A protein surface that mixes exposed nonpolar side chains with arginines and lysines poses a double problem: a binder has to cover the greasy part while leaving the nearby charges paired or in water. The protein component of ribonuclease P from Gammaproteobacteria presented such a site. All structures and binding outcomes described here were computed, and none came from an experiment.

Target sequence: MSRDFNREKRLLTPRQFKAVFDSPSGKLPGRNVLLLVRENGLPHPRIGLVIGKKSVKLAVERNRIKRQLRETFRLHQMELTGWDIVVISRKGLADLDSPELARQFAKLWRRLSRTPPQAASNPEQGKPAHA

Starting minibinder, 94 residues: EEVIFTFSGENLDMAVEILNEILDNGPIKEMYILGGGKKKPVSKEEAKEAIEEAVDKNEKDGVPSTLVFELKDGEIIEVILDKKGNVKIKVTKQ

The predicted pose of the binder on its target:
């Protein structure tokens, strides 16, 4: 086992979050959830969780969802190298029980892994994937 | 250099959650709240409670406020809630 879920695998500053929000390379919708993703040029992914009170009212449910996101991300992180990822909750996400959350999040990670970042083969020059 | 990240309306809870992520995981050196022209140092948990309270008061009564966090690398994060219901996360590098 190689990867704990340490600080370098997390978006930690407003600057890091803003980069993904302003200039995403892609948007990947899931069941009651949205990923905003941006190529980062790093040898690992970074994740930020935006599980808001408007879409998930109860704190215990926000914590349950975050726990499932962190655990599934940790298990898939090797295949997500090079992505900065913001996870945004949508209304209804808390209606899914924990096994279903885990299945849906694992599906999202696998879908993202099939779209590897281009930074290693094509130097970026003013060509953001803007939607 | 300066970064401003603005939220309003139905996106205000995103600002709260981004700030909570930063407070939980970020390289925070010092946290304080500005009120009545004074700095009040706060713990991580007090900072989270202060953010929730500030947003609630702003939504309910339009009460403006400013919360300040200092990162270990010298960046200053100002969270500004104005009378118009906007939350600005302003980052200044020192």
């Amino acid at each position: 086992m190689s990867r704990d879920f340490n600080r370098e695998k997390r978006l930690l500053t407003p600057r890091q979050f803003k980069a993904v929000f302003d200039s995403p390379s892609g948007k990947l919708p899931g069941r009651n959830v949205l990923l905003l993703v941006r190529e980062n040029g790093l040898p690992h992914p970074r994740i930020g969780l935006v599980i808001g009170k408007k879409s998930v009212k109860l704190a215990v449910e926000r914590n349950r969802i975050k726990r499932q996101l962190r655990e599934t991300f940790r298990l898939h992180q090797m295949e997500l190298t090079g992505w900065d990822i913001v996870v945004i909750s949508r209304k209804g996400l808390a209606d899914l029980d924990s096994p279903e959350l885990a299945r849906q999040f694992a599906k999202l990670w696998r879908r993202l892994s099939r779209t590897p970042p281009q930074a290693a083969s094509n130097p970026e020059q003013g060509k953001p994937a803007h939607a | 250099e300066e970064v401003i990240f603005t939220f309003s309306g139905e996106n205000l809870d995103m600002a709260v959650e981004i700030l909570n992520e930063i407070l939980d995981n970020g390289p925070i050196k010092e946290m304080y709240i500005l009120g009545g022209g004074k700095k009040k140092p706060v713990s991580k948990e007090e900072a989270k409670e202060a953010i929730e309270e500030a947003v609630d008061k702003n939504e309910k009564d339009g009460v403006p406020s400013t919360l300040v966090f200092e990162l270990k690398d010298g960046e200053i994060i100002e969270v500004i809630l104005d009378k118009k219901g906007n939350v600005k996360i302003k980052v200044t590098k020192q």

In the starting model, the binder's first helix lay across target F17 and F21 and the stretch from L49 to K54. The binder's strands met the target helix carrying P14, R15 and K18. Each trial made one replacement in the working design, the best binder up to that point.

## Trial 1: D13Y

Binder D13, in the first helix, rested against target G52 and K54 and hydrogen-bonded to the K54 backbone. Introduced into the working design, D13Y produced no net change in predicted binding and was not kept. The tyrosine lay against target K53 and K54, and this packing may have offset the lost hydrogen bond.

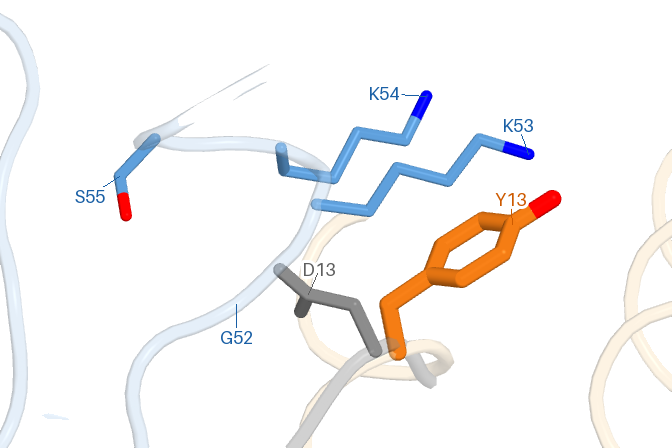
D13Y is shown with the old side chain in gray, the new one in orange, and target G52, K53, K54 and S55 in blue. The close-ups each come from a single predicted structure, whose polar contacts are dashed; some don't hold up in repeat predictions, and the text doesn't count them.

## Trial 2: F5Y

Binder F5, on the first strand, nestled against target F17, K18 and F21. When F5Y was put into the binder, predicted affinity fell. The ring now touched target P14, R15 and K18, and binder I4 lost its backbone hydrogen bond to K18. The added hydroxyl probably suited the two target phenylalanines poorly.

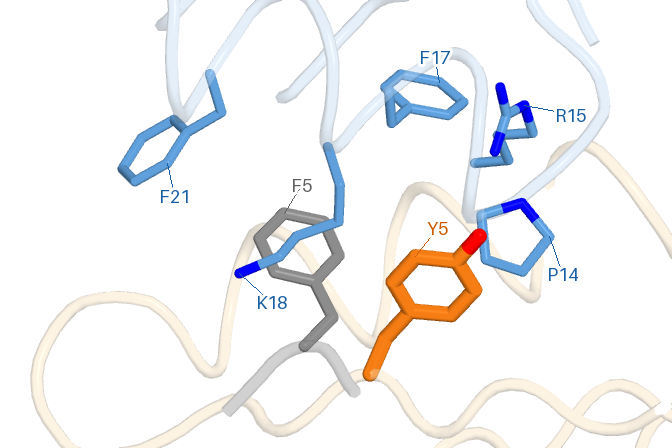
F5Y is shown with target P14, R15, F17, K18 and F21.

## Trial 3: I77T

Binder I77, on the fourth strand, touched target P14. The I77T variant's predicted binding paralleled that of the working design, which stayed unchanged. Threonine still reached P14, suggesting that a smaller branched side chain could supply this contact.

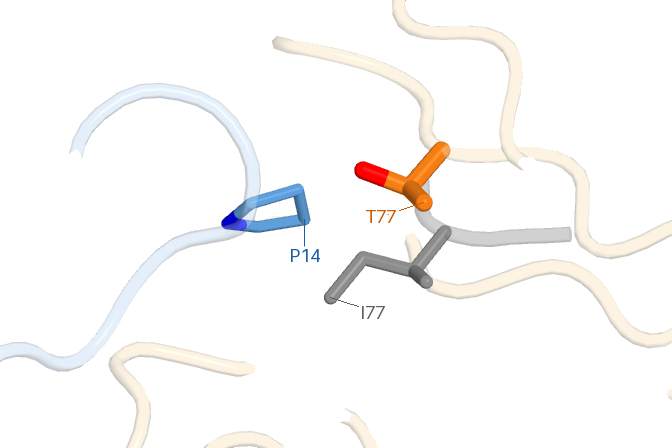
I77T is shown beside target P14.

## Trial 4: I89Y

Binder I89 met the same target proline from the fifth strand. Introducing I89Y produced a loss in predicted binding. Tyrosine also touched P14, so the contacts alone did not explain the decline.

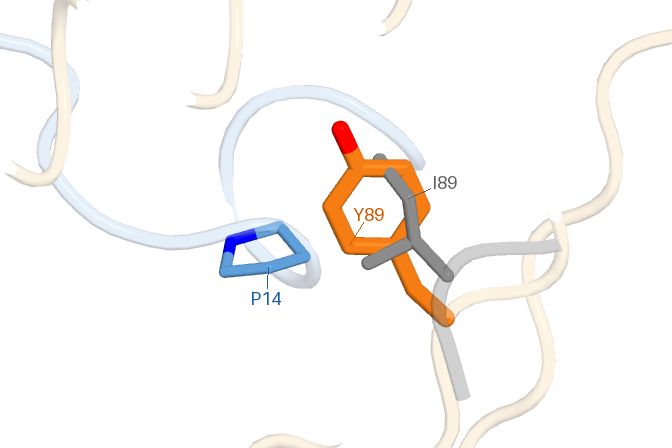
I89Y is shown beside target P14.

## Trial 5: F5Q

F5Q put a polar amide where the binder's phenyl ring had met target F17, K18 and F21. With this replacement, computed affinity fell. Glutamine found no lasting partner, and the backbone hydrogen bond from binder I4 to target K18 disappeared. An amide, which prefers water, was likely a poor cover for aromatic rings.

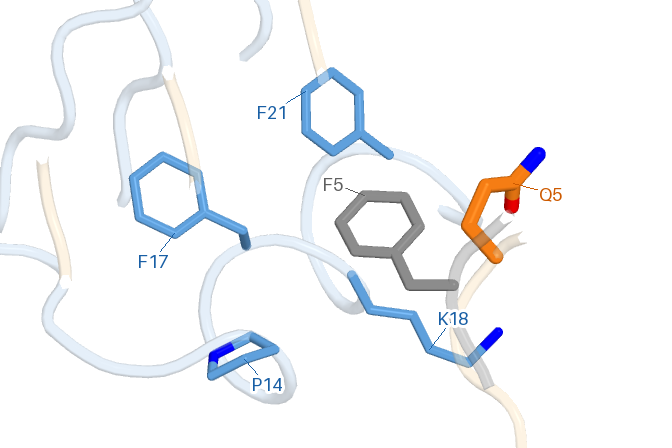
F5Q is shown with target P14, F17, K18 and F21.

## Trial 6: P27I

Binder P27, in the loop after the first helix, only grazed target R7 and L12. The P27I variant was predicted to underperform the working design. Isoleucine just brushed R7, and binder E75 lost its salt bridge to target R15. Proline restricts the backbone, so its value may have lain in shaping the loop.

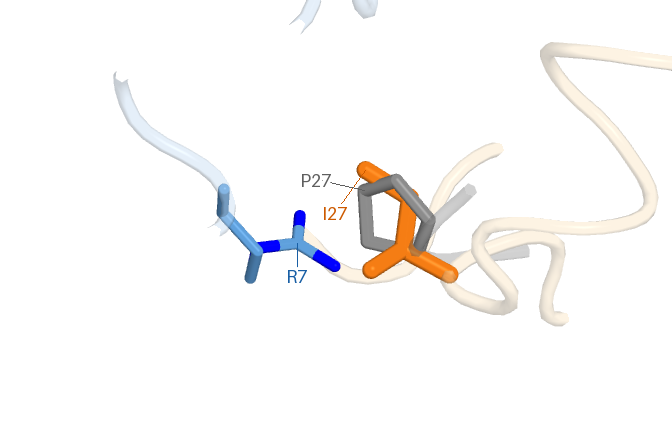
P27I is shown near target R7, with the old binder laid onto the new pose.

## Trial 7: E75W

Binder E75, on the fourth strand, formed a salt bridge with target R15. Introduced into the working design, E75W produced a large loss in predicted binding. Tryptophan held no stable contact, and binder I77 and I89 came away from target P14. Either the missing charge or the added bulk could have been responsible.

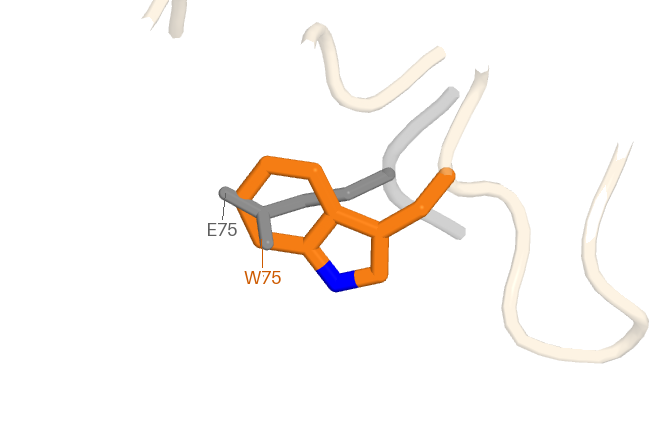
E75W is shown with the old binder laid onto the new pose and no target residue close enough to draw.

## Trial 8: E75T

E75T exchanged the same partner of target R15 for a small, neutral residue. When it went into the binder, predicted affinity fell sharply. Threonine also failed to engage the target. Since both large and small replacements fared badly, loss of the carboxylate seemed a likelier cause than crowding in this working design.

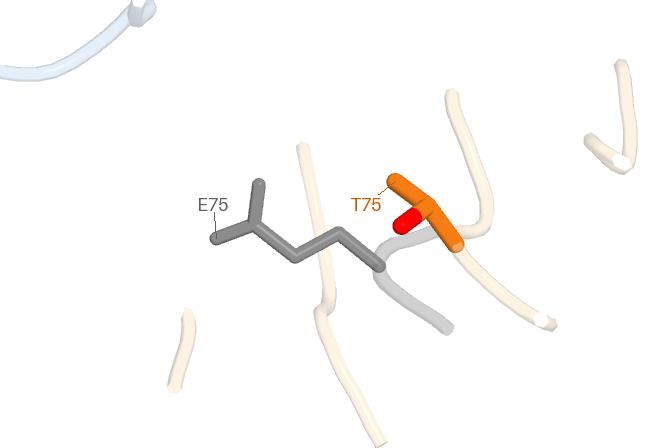
E75T is shown with the old binder superimposed on the new pose and no target residue within drawing range.

## Trial 9: I18Q

Binder I18, in the first helix, sat against target F17 and F21. The I18Q variant's computed binding fell far below that of the working design. The binder could no longer be placed reliably on the target, leaving no new contacts to interpret. Burying a polar amide against two phenyl rings was plausibly too costly.

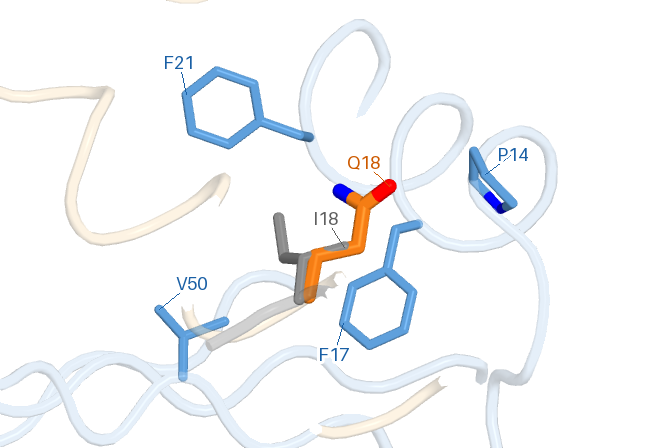
I18Q is shown with target P14, F17, F21 and V50.

## Trial 10: P27V

P27V replaced the binder proline that skimmed target R7 and L12. The replacement produced a loss in modelled binding. Valine made no persistent contact, while binder E21 and I77 lost their packing against target L49 and P14, respectively. As with isoleucine, these distant effects suggested that proline helped to position other parts of the binder.

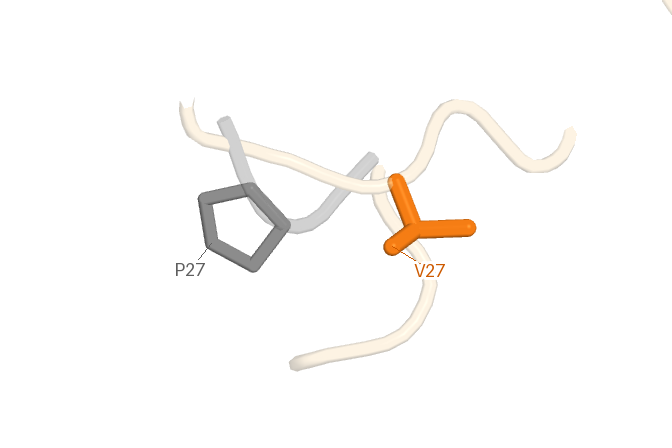
P27V is shown with the old binder laid onto the new pose and no target residue near enough to include.

## Trial 11: F5A

F5A trimmed the binder side chain facing target F17, K18 and F21 to a methyl group. With alanine in place, predicted affinity fell. Position 5 lost its hold on the target, and a new salt bridge from binder E2 to target R15 evidently did not compensate. Alanine was nonpolar but probably too short.

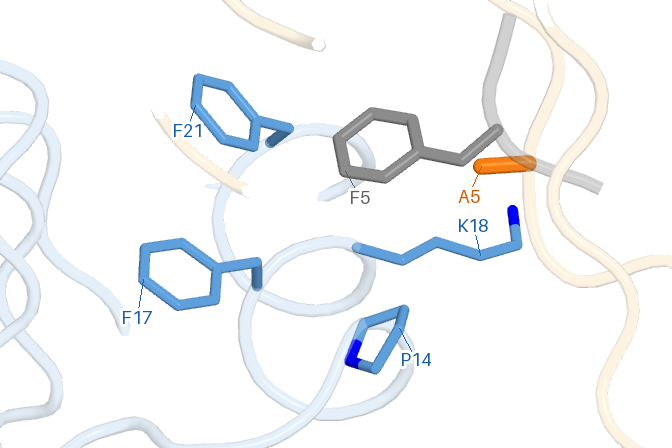
F5A is shown with target P14, F17, K18 and F21.

## Trial 12: E21R

Binder E21, in the first helix, lay against target F17 and L49. The E21R variant was predicted to underperform the working design by a wide margin, and no dependable arrangement of the complex emerged. A longer, positive side chain may have been both crowded and repelled at this basic site.

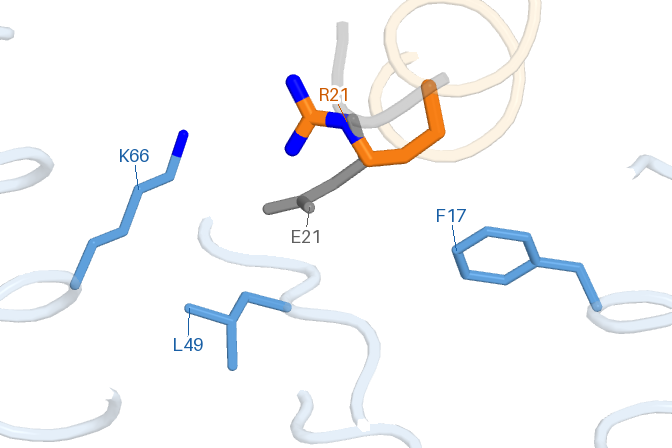
E21R is shown with target F17, L49 and K66.

## Trial 13: F5M

F5M offered target F17, K18 and F21 a flexible thioether in place of the binder's ring. It produced no net change in predicted binding, so phenylalanine stayed. Methionine preserved those contacts. Taken with the tyrosine, glutamine and alanine results, this implied that nonpolar reach mattered more than aromaticity.

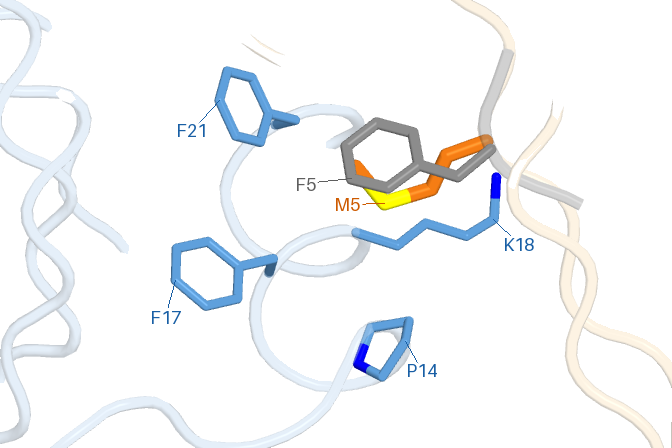
F5M is shown with target P14, F17, K18 and F21.

## Trial 14: G26R

Binder G26, just past the first helix, made only glancing contact with target R7 and L12. When G26R was put into the binder, predicted affinity rose, and the variant became the working design. The arginine settled against target L12, as did binder I22 and N25.

An arginine carries a hydrocarbon stem, and fuller coverage of L12 probably explained the gain. It came despite the loss of salt bridges from binder E52 and E75 to target K53 and R15, so the E75 pairing was apparently not needed in every context.

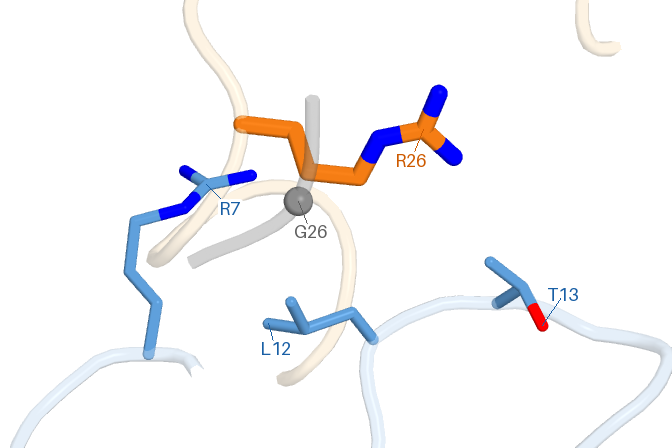
G26R is shown with target R7, L12 and T13.

## Trial 15: L71F

Binder L71, on the third strand, had no regular contact with the target. The L71F variant's modelled binding paralleled that of the working design, and leucine was retained. Phenylalanine likewise stayed off the target, which probably accounted for the neutral result.

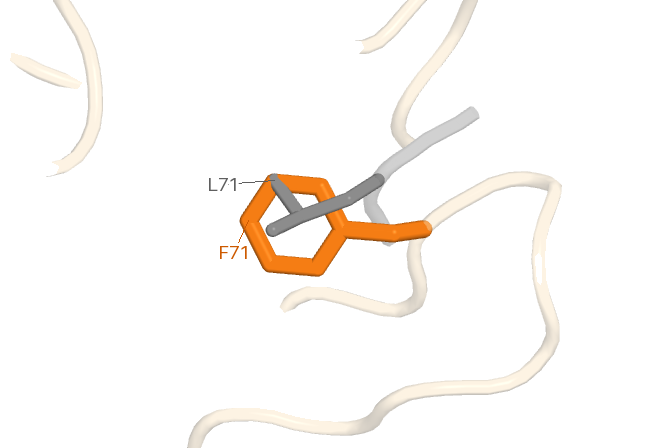
L71F is shown with no target residue close enough to draw.

## Trial 16: E17F

Binder E17, in the first helix, ran along target V50, I51 and G52 and formed a salt bridge with K66. Introduced into the working design, E17F produced a large loss in predicted binding. The binder's placement became uncertain. A rigid, uncharged ring could not form that salt bridge and may also have fitted the space poorly.

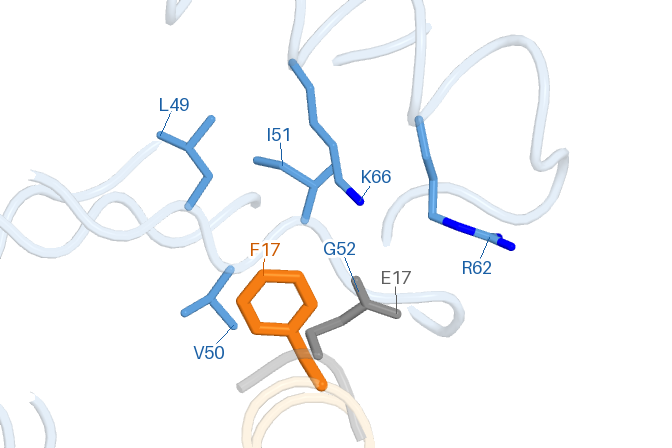
E17F is shown with target L49, V50, I51, G52, R62 and K66.

## Trial 17: V91A

Binder V91, on the fifth strand, leaned on target P14. When V91A was put into the binder, predicted affinity rose greatly, and the replacement joined G26R in the working design. Alanine still touched P14, while binder D13 left target K53 and binder N25 lost a backbone hydrogen bond to target R7. These changes did not explain the gain, although a smaller side chain may have let the strand sit more comfortably over the proline.

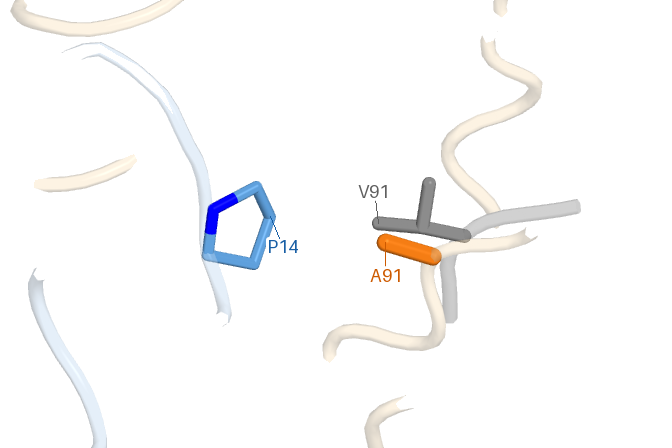
V91A is shown beside target P14.

## Trial 18: F5M

F5M was tried in the binder carrying R26 and A91, where F5 still met target F17, K18 and F21. The variant's predicted binding paralleled that of the working design, and it was not adopted. Methionine kept those partners and added target P14, while binder I4 gained a backbone hydrogen bond to K18. The two nonpolar side chains again appeared interchangeable.

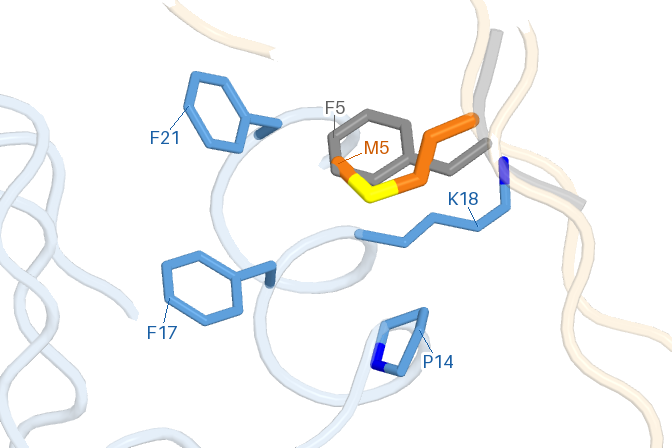
F5M is shown among target P14, F17, K18 and F21.

## What the target wanted

The best design overall came from trial 17. It carried G26R and V91A and was predicted to bind far better than the starting binder.

Final sequence: EEVIFTFSGENLDMAVEILNEILDNRPIKEMYILGGGKKKPVSKEEAKEAIEEAVDKNEKDGVPSTLVFELKDGEIIEVILDKKGNVKIKATKQ

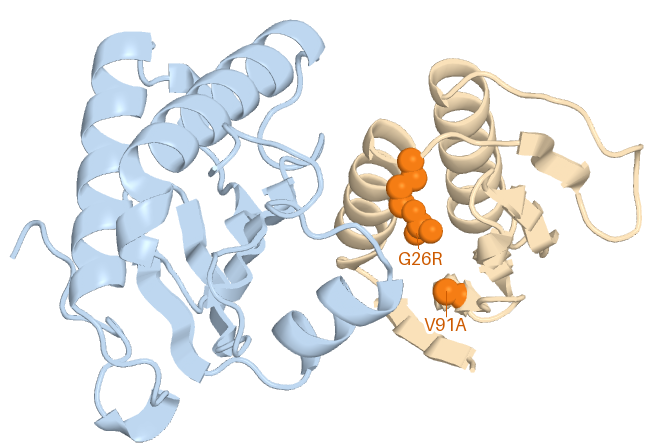
The final complex is shown with the target in pale blue, the binder in pale orange, and the side chains changed by G26R and V91A as orange spheres.

The predictions favored a nonpolar center over target F17 and F21, supplied by binder I18 and by phenylalanine or methionine at position 5. Binder M14 also covered F21, though it was never varied. Beside this center they favored glutamates at binder positions 17 and 21, lying along target L49 to G52, with E21 hydrogen-bonded to the L49 backbone in the final model.

At the edges, the predictions favored arginine over glycine at binder position 26, where it covered target L12 and hydrogen-bonded to its backbone despite the nearby positive charge of target R7. Proline was preferred at position 27. Around target P14, they favored modest binder side chains: alanine at 91, isoleucine at 89, and isoleucine or threonine at 77. Glutamate remained the safest choice at 75, although binder E1 was the partner of target R15 in the final model.

The changes to avoid, by these predictions, were polar or very short side chains at binder position 5, a polar amide at 18, aromatic bulk at 17 or 89, charge reversal at 21, and removal of the proline at 27 or the carboxylate at 75.